# Fitting a minibinder to the strand edge of an MPN domain

The binder covers a largely hydrophobic surface on a bacterial MPN domain-containing protein: the edge of a β-sheet, together with the helices and loops on either side. Every structure here is computed, and each outcome is a predicted change in binding rather than a measurement.

Target sequence: MDTANALIERQIISIGTLNASLVHPREVFEPAIALRAAGIIAAHNHPSGNVEPSQDDLAITKRLAEAGKIMGIGLTDHVILGKNEFLSFKNKGLI

Starting binder, 84 residues: MALSEEELERKAYELIREIVKRYGPYLEDGEILFIFVDREYEDENGNRIRLRRYIIAHAGIFPEDAYLNLDTGKISFDEEELSQ

Backbone model:
């Protein structure tokens, strides 16, 4: 019982290769719902080290924020990590 | 008050930065999802403990839990360190 329960929780947490599927609301919110999350924070880096949001970053952030409002599990921030800096979407008013 | 909320946000960003330092060399696509759950419980001394558990949903790597005490602002990767 405990072993089977622990295995299920680990599978939920470790779902997925998070490339394109991380940006899909289903893949993001499935584990958040299962864990009864209070919220989520998305983070990523650009290989260039540049923290400027791409158009895809902006669109993904908007989509996740909208889904979070419906689910009651808010996207509280999206952070782009650079070499010596980071950009917070919340601090920039982008969410 | 507002200061407490701002301090919690700064601690959350410190935690995110620390996790990226630990796993940054292994991040090929560079995407990390933090799922957080708030919990309240009593420790063995009867003190109420308020924790925010950050669950790191990162592709290809086993998740690691991180904790923020919502009353003190202490962060740790070991829940037992925050029960005081």
């Amino acid at each position: 019982m405990d072993t089977a329960n622990a295995l299920i929780e680990r599978q939920i947490i470790s779902i997925g290769t998070l490339n394109a599927s991380l940006v899909h609301p289903r893949e993001v919110f499935e584990p958040a719902i299962a864990l009864r999350a209070a919220g989520i924070i998305a983070a990523h880096n650009h290989p260039s080290g540049n923290v400027e949001p791409s158009q895809d970053d902006l669109a993904i952030t908007k989509r996740l924020a909208e889904a979070g409002k419906i689910m009651g599990i808010g996207l509280t921030d999206h952070v782009i990590l650079g070499k010596n800096e980071f950009l917070s979407f919340k601090n920039k008013g982008l969410i | 008050m507002a200061l407490s909320e701002e301090e919690l946000e700064r601690k959350a960003y410190e935690l995110i930065r620390e996790i990226v330092k630990r796993y940054g060399p292994y991040l090929e696509d560079g995407e990390i999802l933090f799922i957080f759950v708030d919990r309240e419980y009593e420790d063995e001394n009867g003190n109420r403990i308020r924790l925010r558990r950050y669950i790191i949903a990162h592709a290809g790597i086993f998740p690691e839990d991180a904790y923020l005490n919502l009353d003190t602002g202490k962060i740790s990767f070991d829940e037992e360190e925050l029960s005081q």

In the starting model, the binder's first strand pairs with the target through backbone hydrogen bonds, from I32, F34 and F36 to target A43, I41, G39 and A38. Its first helix lies against target I41, V79, L81 and F86, and its second strand reaches target E9, I13 and L35. Each trial makes one or more substitutions in the reference, meaning the best design so far, and is compared with it.

## The second strand and the ends of the first

Q: What does Y54L/I56Y, in the binder's second strand, do?

A: The modelled interface stays about level, so neither substitution is kept. Y54 grazes target I41, whereas leucine has no lasting contact, and neither side chain at position 56 engages the target. The binder shifts, bringing its F62 against target R10 while losing the backbone bond from G30 to target N45 and the contact of I55 with target L35.

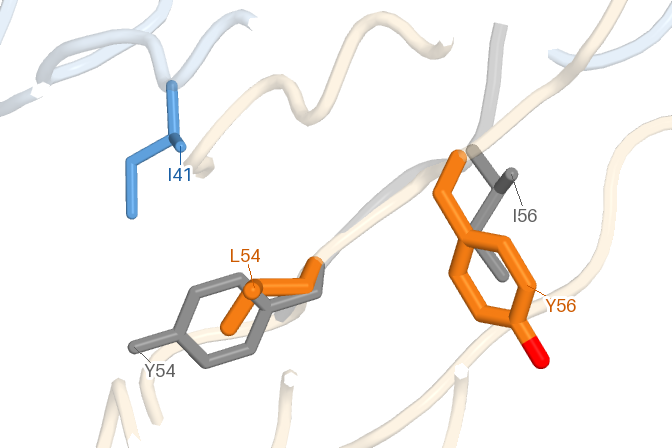
Y54L/I56Y is shown near target I41, with old side chains in gray, new ones in orange and the target in blue. Here and below, any dashes link polar atoms that lie close in one sampled model; the text follows the consensus of the predictions, so the two can differ.

Q: How does E31Q fare in the loop before the first strand?

A: It makes no appreciable difference to the modelled interface and is set aside. Glutamine keeps glutamate's contact with target H44 and adds target L22. Since the two side chains are similar in size, the negative charge appears dispensable.

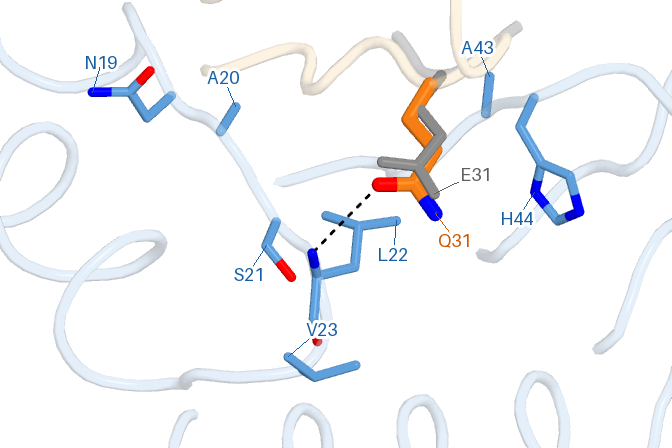
E31Q is shown among target residues including L22, V23 and H44.

Q: What about E31R/F36T, in that loop and the first strand?

A: The modelled interface holds steady, and the reference stands. R31 still lies against target H44 and forms a salt bridge with target D57. T36 retains the strand pairing and the contact with target I41, and adds a hydrogen bond to the backbone of target G39, but gives up the ring's broad packing on target A38, G39, I40 and T76. Gains and losses may cancel, although this trial cannot separate them.

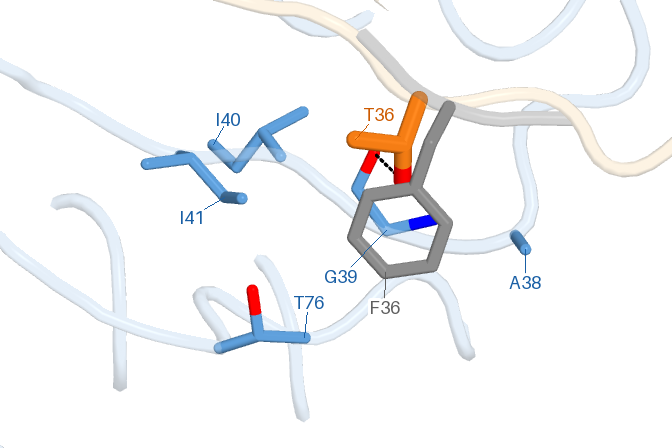
F36T is shown with target A38, G39, I40, I41 and T76.

## Around target L18, V28 and L35

Q: What comes of A57F in the second strand?

A: Little changes in the quality of the modelled interface, so alanine stays. A57 only brushes target I13 and L18, while the larger ring settles against target L18 and L35. The binder also moves, which may offset the value of covering more hydrophobic surface.

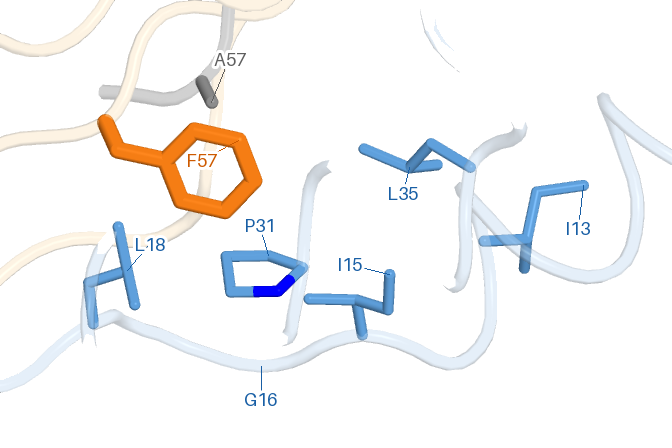
A57F is shown with nearby target residues, including I13, L18 and L35.

Q: How does the design respond to A59I, in the loop after that strand?

A: The modelled interface neither improves nor deteriorates, and the substitution is dropped. Isoleucine turns a glancing approach to target G16, T17 and L18 into firmer contact with T17. As the pose adjusts, binder E31 gains a hydrogen bond to target H78 and binder G30 loses its bond to target N45, possibly an even trade.

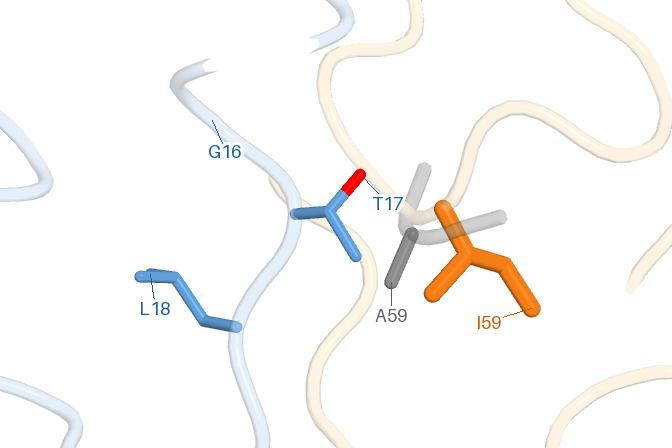
A59I is shown beside target G16, T17 and L18.

Q: What happens with L33V in the first strand?

A: The modelled interface is comparable to that of the reference, which keeps its leucine. The shorter valine still meets target V28 but no longer reaches target I40. Valine is well suited to β-strands, which might compensate for the lost reach.

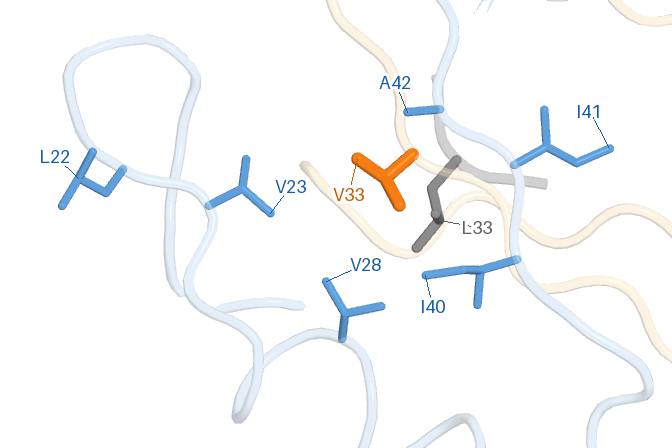
L33V is shown among target residues including V28, I40 and A42.

## Along the binder's second strand

Q: What is the effect of Y54F?

A: The modelled interface is essentially unchanged, and tyrosine remains. Removing the hydroxyl ends a faint contact with target I41, while binder I35 and A57 pick up target L35 and I13, respectively. The hydroxyl seems to contribute little in this reference.

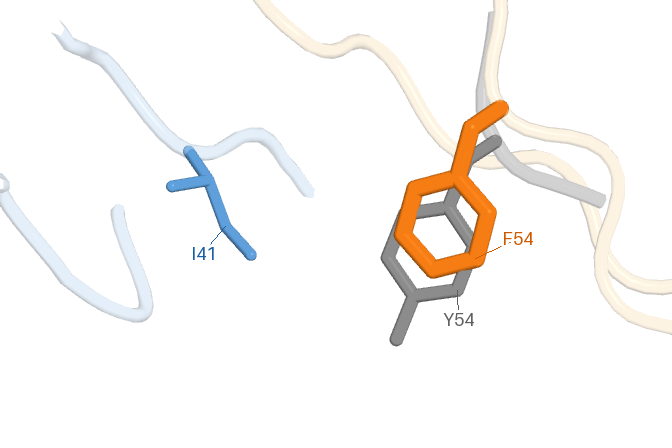
Y54F is shown with target I41.

Q: And A59E, in the adjoining loop?

A: This leaves the modelled interface about as good as before and is not adopted. Like alanine, glutamate only skims the target, now at S14 and T17. Small, branched and charged side chains all fare alike here, suggesting a peripheral position.

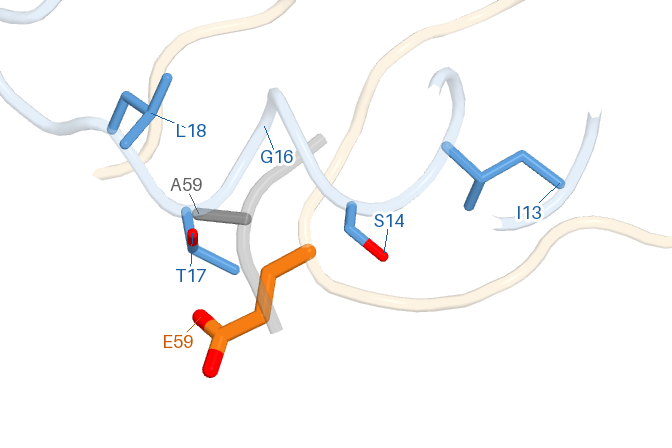
A59E is shown near target I13, S14, G16, T17 and L18.

Q: What follows from I55V in the second strand?

A: No clear change emerges in the modelled interface, so isoleucine is retained. Valine touches the same target residues, I13 and L35. Either branched hydrophobic side chain appears sufficient for this patch.

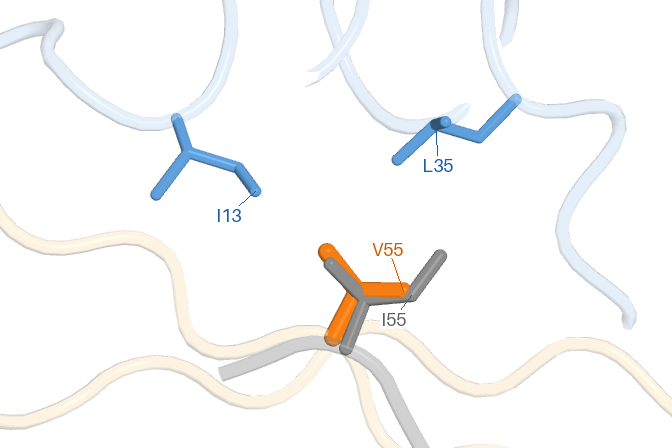
I55V is shown with target I13 and L35.

## The paired strand and its surroundings

Q: What does F34I do in the middle of the first strand?

A: The modelled interface improves greatly, and this design becomes the reference. Isoleucine preserves both the backbone bond and the packing with target I41, though it loses phenylalanine's contact with target A43. The binder resettles, with its I35 against target L35 and its Y54 against target I41.

A compact, β-branched residue may support the strand and let its neighbours fit better than the ring did. The added I35 contact is unlikely to be the whole explanation, since it also appears in trials with no overall effect.

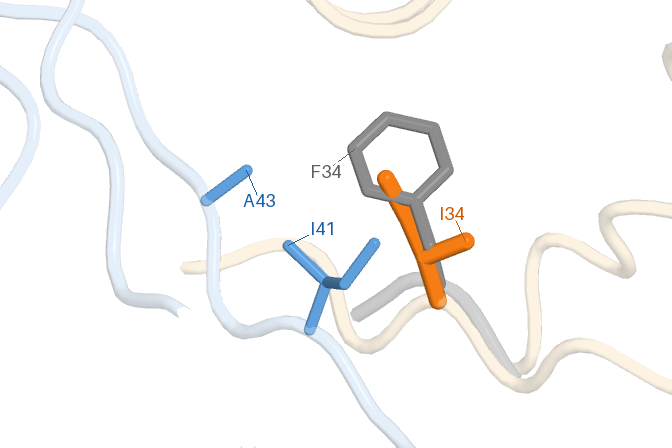
F34I is shown with target I41 and A43.

Q: How does I35A, at the next position, turn out?

A: The modelled interface deteriorates sharply, so isoleucine stays. Binder I35 nestles among target P31, A32, L35 and A37, whereas alanine makes only fleeting contact with target A37, G39 and I40. A lone methyl group probably leaves this hydrophobic hollow unfilled, and a regained salt bridge from binder R53 to target E9 does not rescue the design.

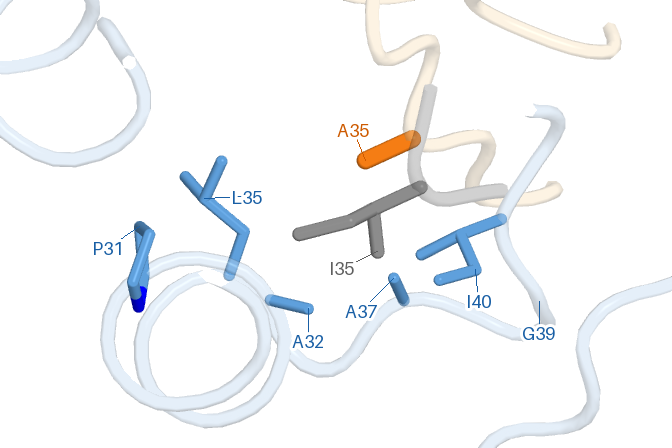
I35A is shown among target residues including P31, A32, L35 and A37.

Q: What results from K21Y in the first helix?

A: The modelled interface remains on a par with the reference, and lysine is kept. Both side chains rest against target L81. The hydrocarbon stem of lysine may already supply what the aromatic ring offers there.

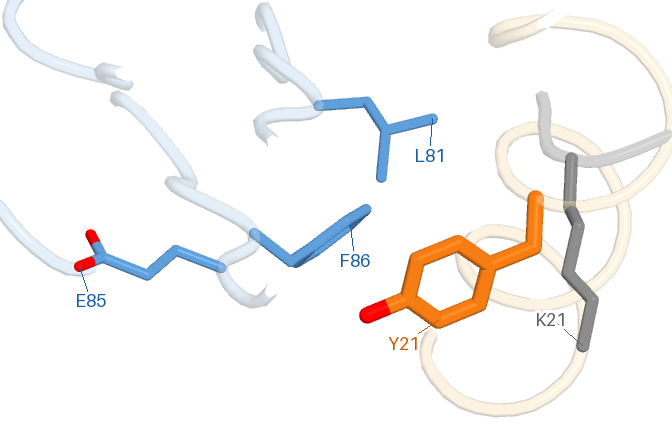
K21Y is shown near target L81, E85 and F86.

Q: What does Y54L do alone, in the second strand of the current reference?

A: It causes a large deterioration in the modelled interface and is rejected. Y54 now leans on target I41, and leucine fails to maintain that contact. The binder shifts, its F36 losing target A38 and I40 and its Y13 no longer packing against target D77.

The same substitution was tolerated alongside I56Y in the starting design, where Y54 hardly met the target. F34I plausibly made the ring more important, though the presence of I56Y keeps the comparison from being exact.

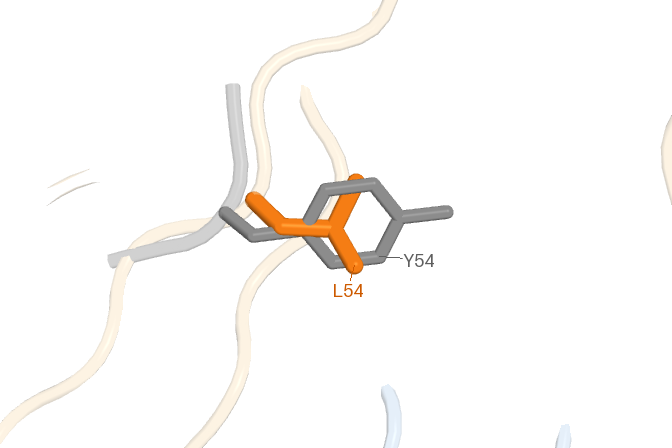
Y54L is shown with the old binder laid onto the new pose and no target residue near enough to draw.

## The first strand and its flanking residues

Q: How does F36Y/D65N, in the first and third strands, fare?

A: The modelled interface improves, and both substitutions enter the reference. Y36 keeps the backbone bonds and broad packing of phenylalanine while adding a hydrogen bond to target T76. N65 just brushes target I12, where aspartate had no stable contact.

In the shifted pose, binder R39, R53 and I55 gain contacts with target I8, E9 and I12, respectively, while E31 leaves target H44 and Y54 leaves target I41. The tyrosine hydroxyl is an attractive explanation, but neither substitution is tested alone, so the credit belongs to the pair.

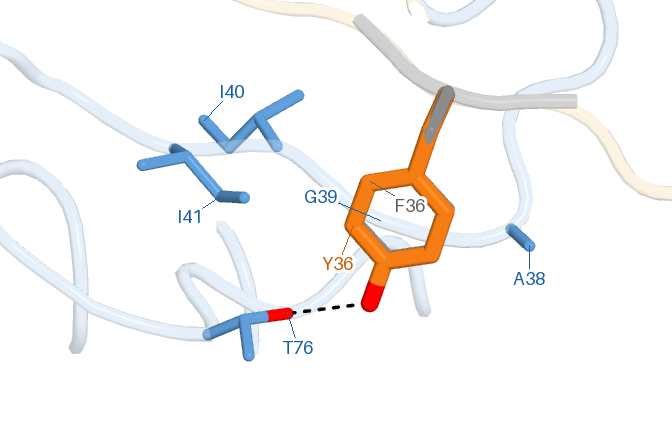
F36Y is shown with target A38, G39, I40, I41 and T76, the old binder laid onto the new pose.

Q: What about R39K, further along the first strand?

A: The modelled interface comes out much the same, so arginine remains. R39 forms a salt bridge with target D2 and lies against target I8, while lysine instead hydrogen bonds to target N5. These flexible, positively charged side chains seem to find partners of similar value.

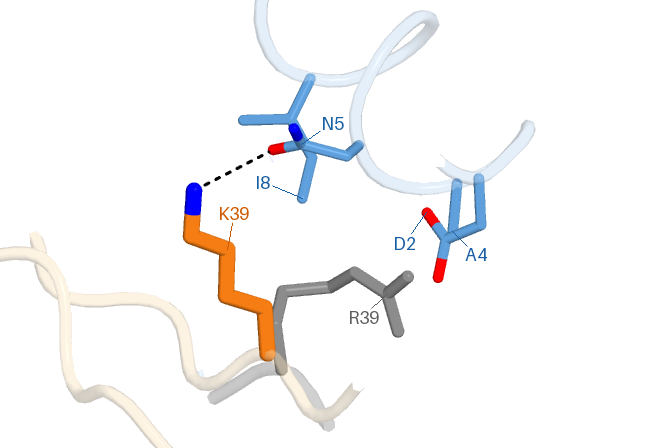
R39K is shown with target D2, A4, N5 and I8.

Q: What is the outcome of L27F/I35V, in the first helix and first strand?

A: With this pair the modelled interface deteriorates, and both are discarded. L27 lightly touches target N45, but phenylalanine finds no steady partner. V35 holds target A32, L35 and A37 yet loses P31. Elsewhere, binder E31 comes close to the like-charged target D57, and contacts with target I8, I12 and L18 are lost. The result agrees with I35A in suggesting that position 35 needs bulk, although L27F may share the responsibility.

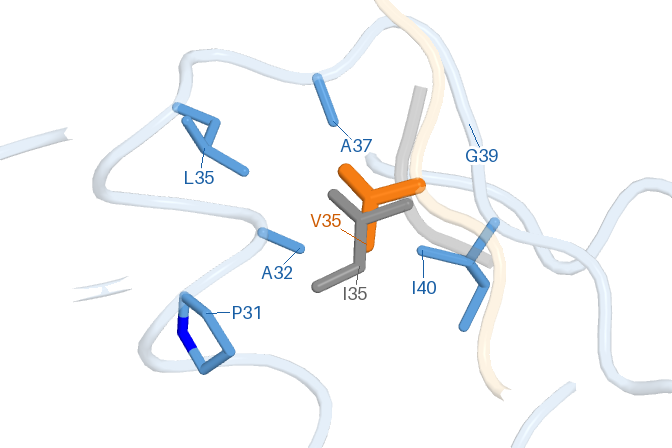
I35V is shown among target residues including P31, A32, L35 and A37.

Q: What does E31P do in the loop leading into the first strand?

A: It improves the modelled interface and is carried forward. In the reference, glutamate lies against target L22 and hydrogen bonds to its backbone, whereas proline meets target L18. Along the binder's helix, V20 gains target V79 and F86, and Y13 exchanges target D77 for S88.

Glutamine made no difference here earlier, nor did arginine paired with F36T, so removing the negative charge may not be the main cause. Proline's ring may instead steady the loop while offering a nonpolar surface to target L18.

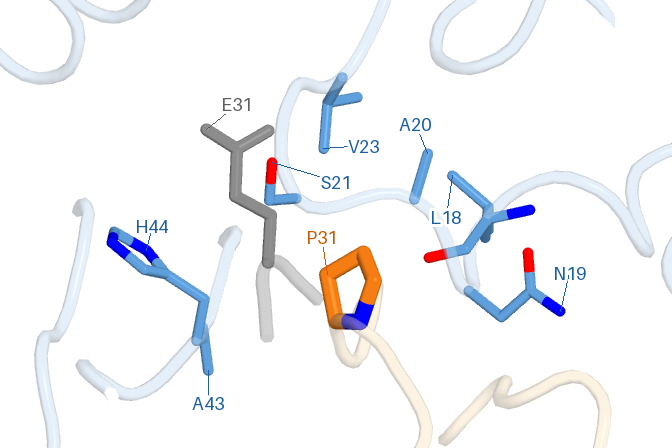
E31P is shown among target residues including L18, V23 and H44.

## The whole interface

The best design overall carries E31P/F34I/F36Y/D65N. Its modelled interface is greatly improved over the start and is predicted with confidence.

Final binder: MALSEEELERKAYELIREIVKRYGPYLEDGPILIIYVDREYEDENGNRIRLRRYIIAHAGIFPENAYLNLDTGKISFDEEELSQ

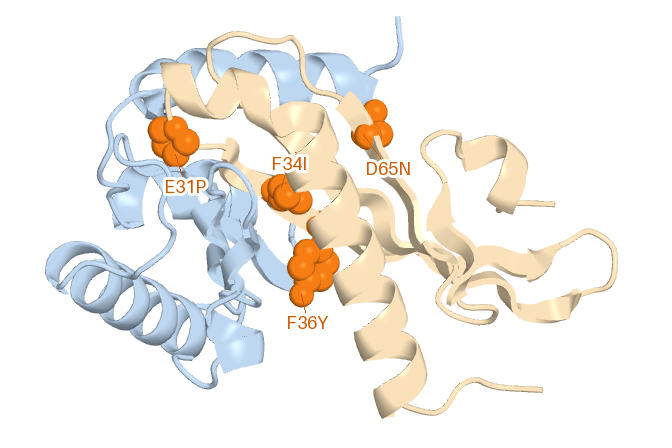
The final complex is shown with the target in pale blue, the binder in pale orange and side chains that differ from the start as orange spheres.

The predictions favor a binder strand that pairs with the target's backbone through positions 32, 34 and 36, with hydrophobic packing on both faces. They prefer isoleucine to phenylalanine at 34, against target I41, and a full-sized isoleucine at 35, among target P31, A32 and L35. Tyrosine at 36, bonded to target T76, is favored in combination with N65, and proline suits the loop at 31. Around this core, the model places binder Y54 and I16 against target I41, and binder V20 against target V79, L81 and F86.

The changes to avoid, by these predictions, are shrinking position 35 and replacing the ring at 54 with leucine once I34 is present. Larger side chains at 57 and 59, and the exchanges tried at 21, 33, 39 and 55, bring no predicted gain in binding, even where they add contacts.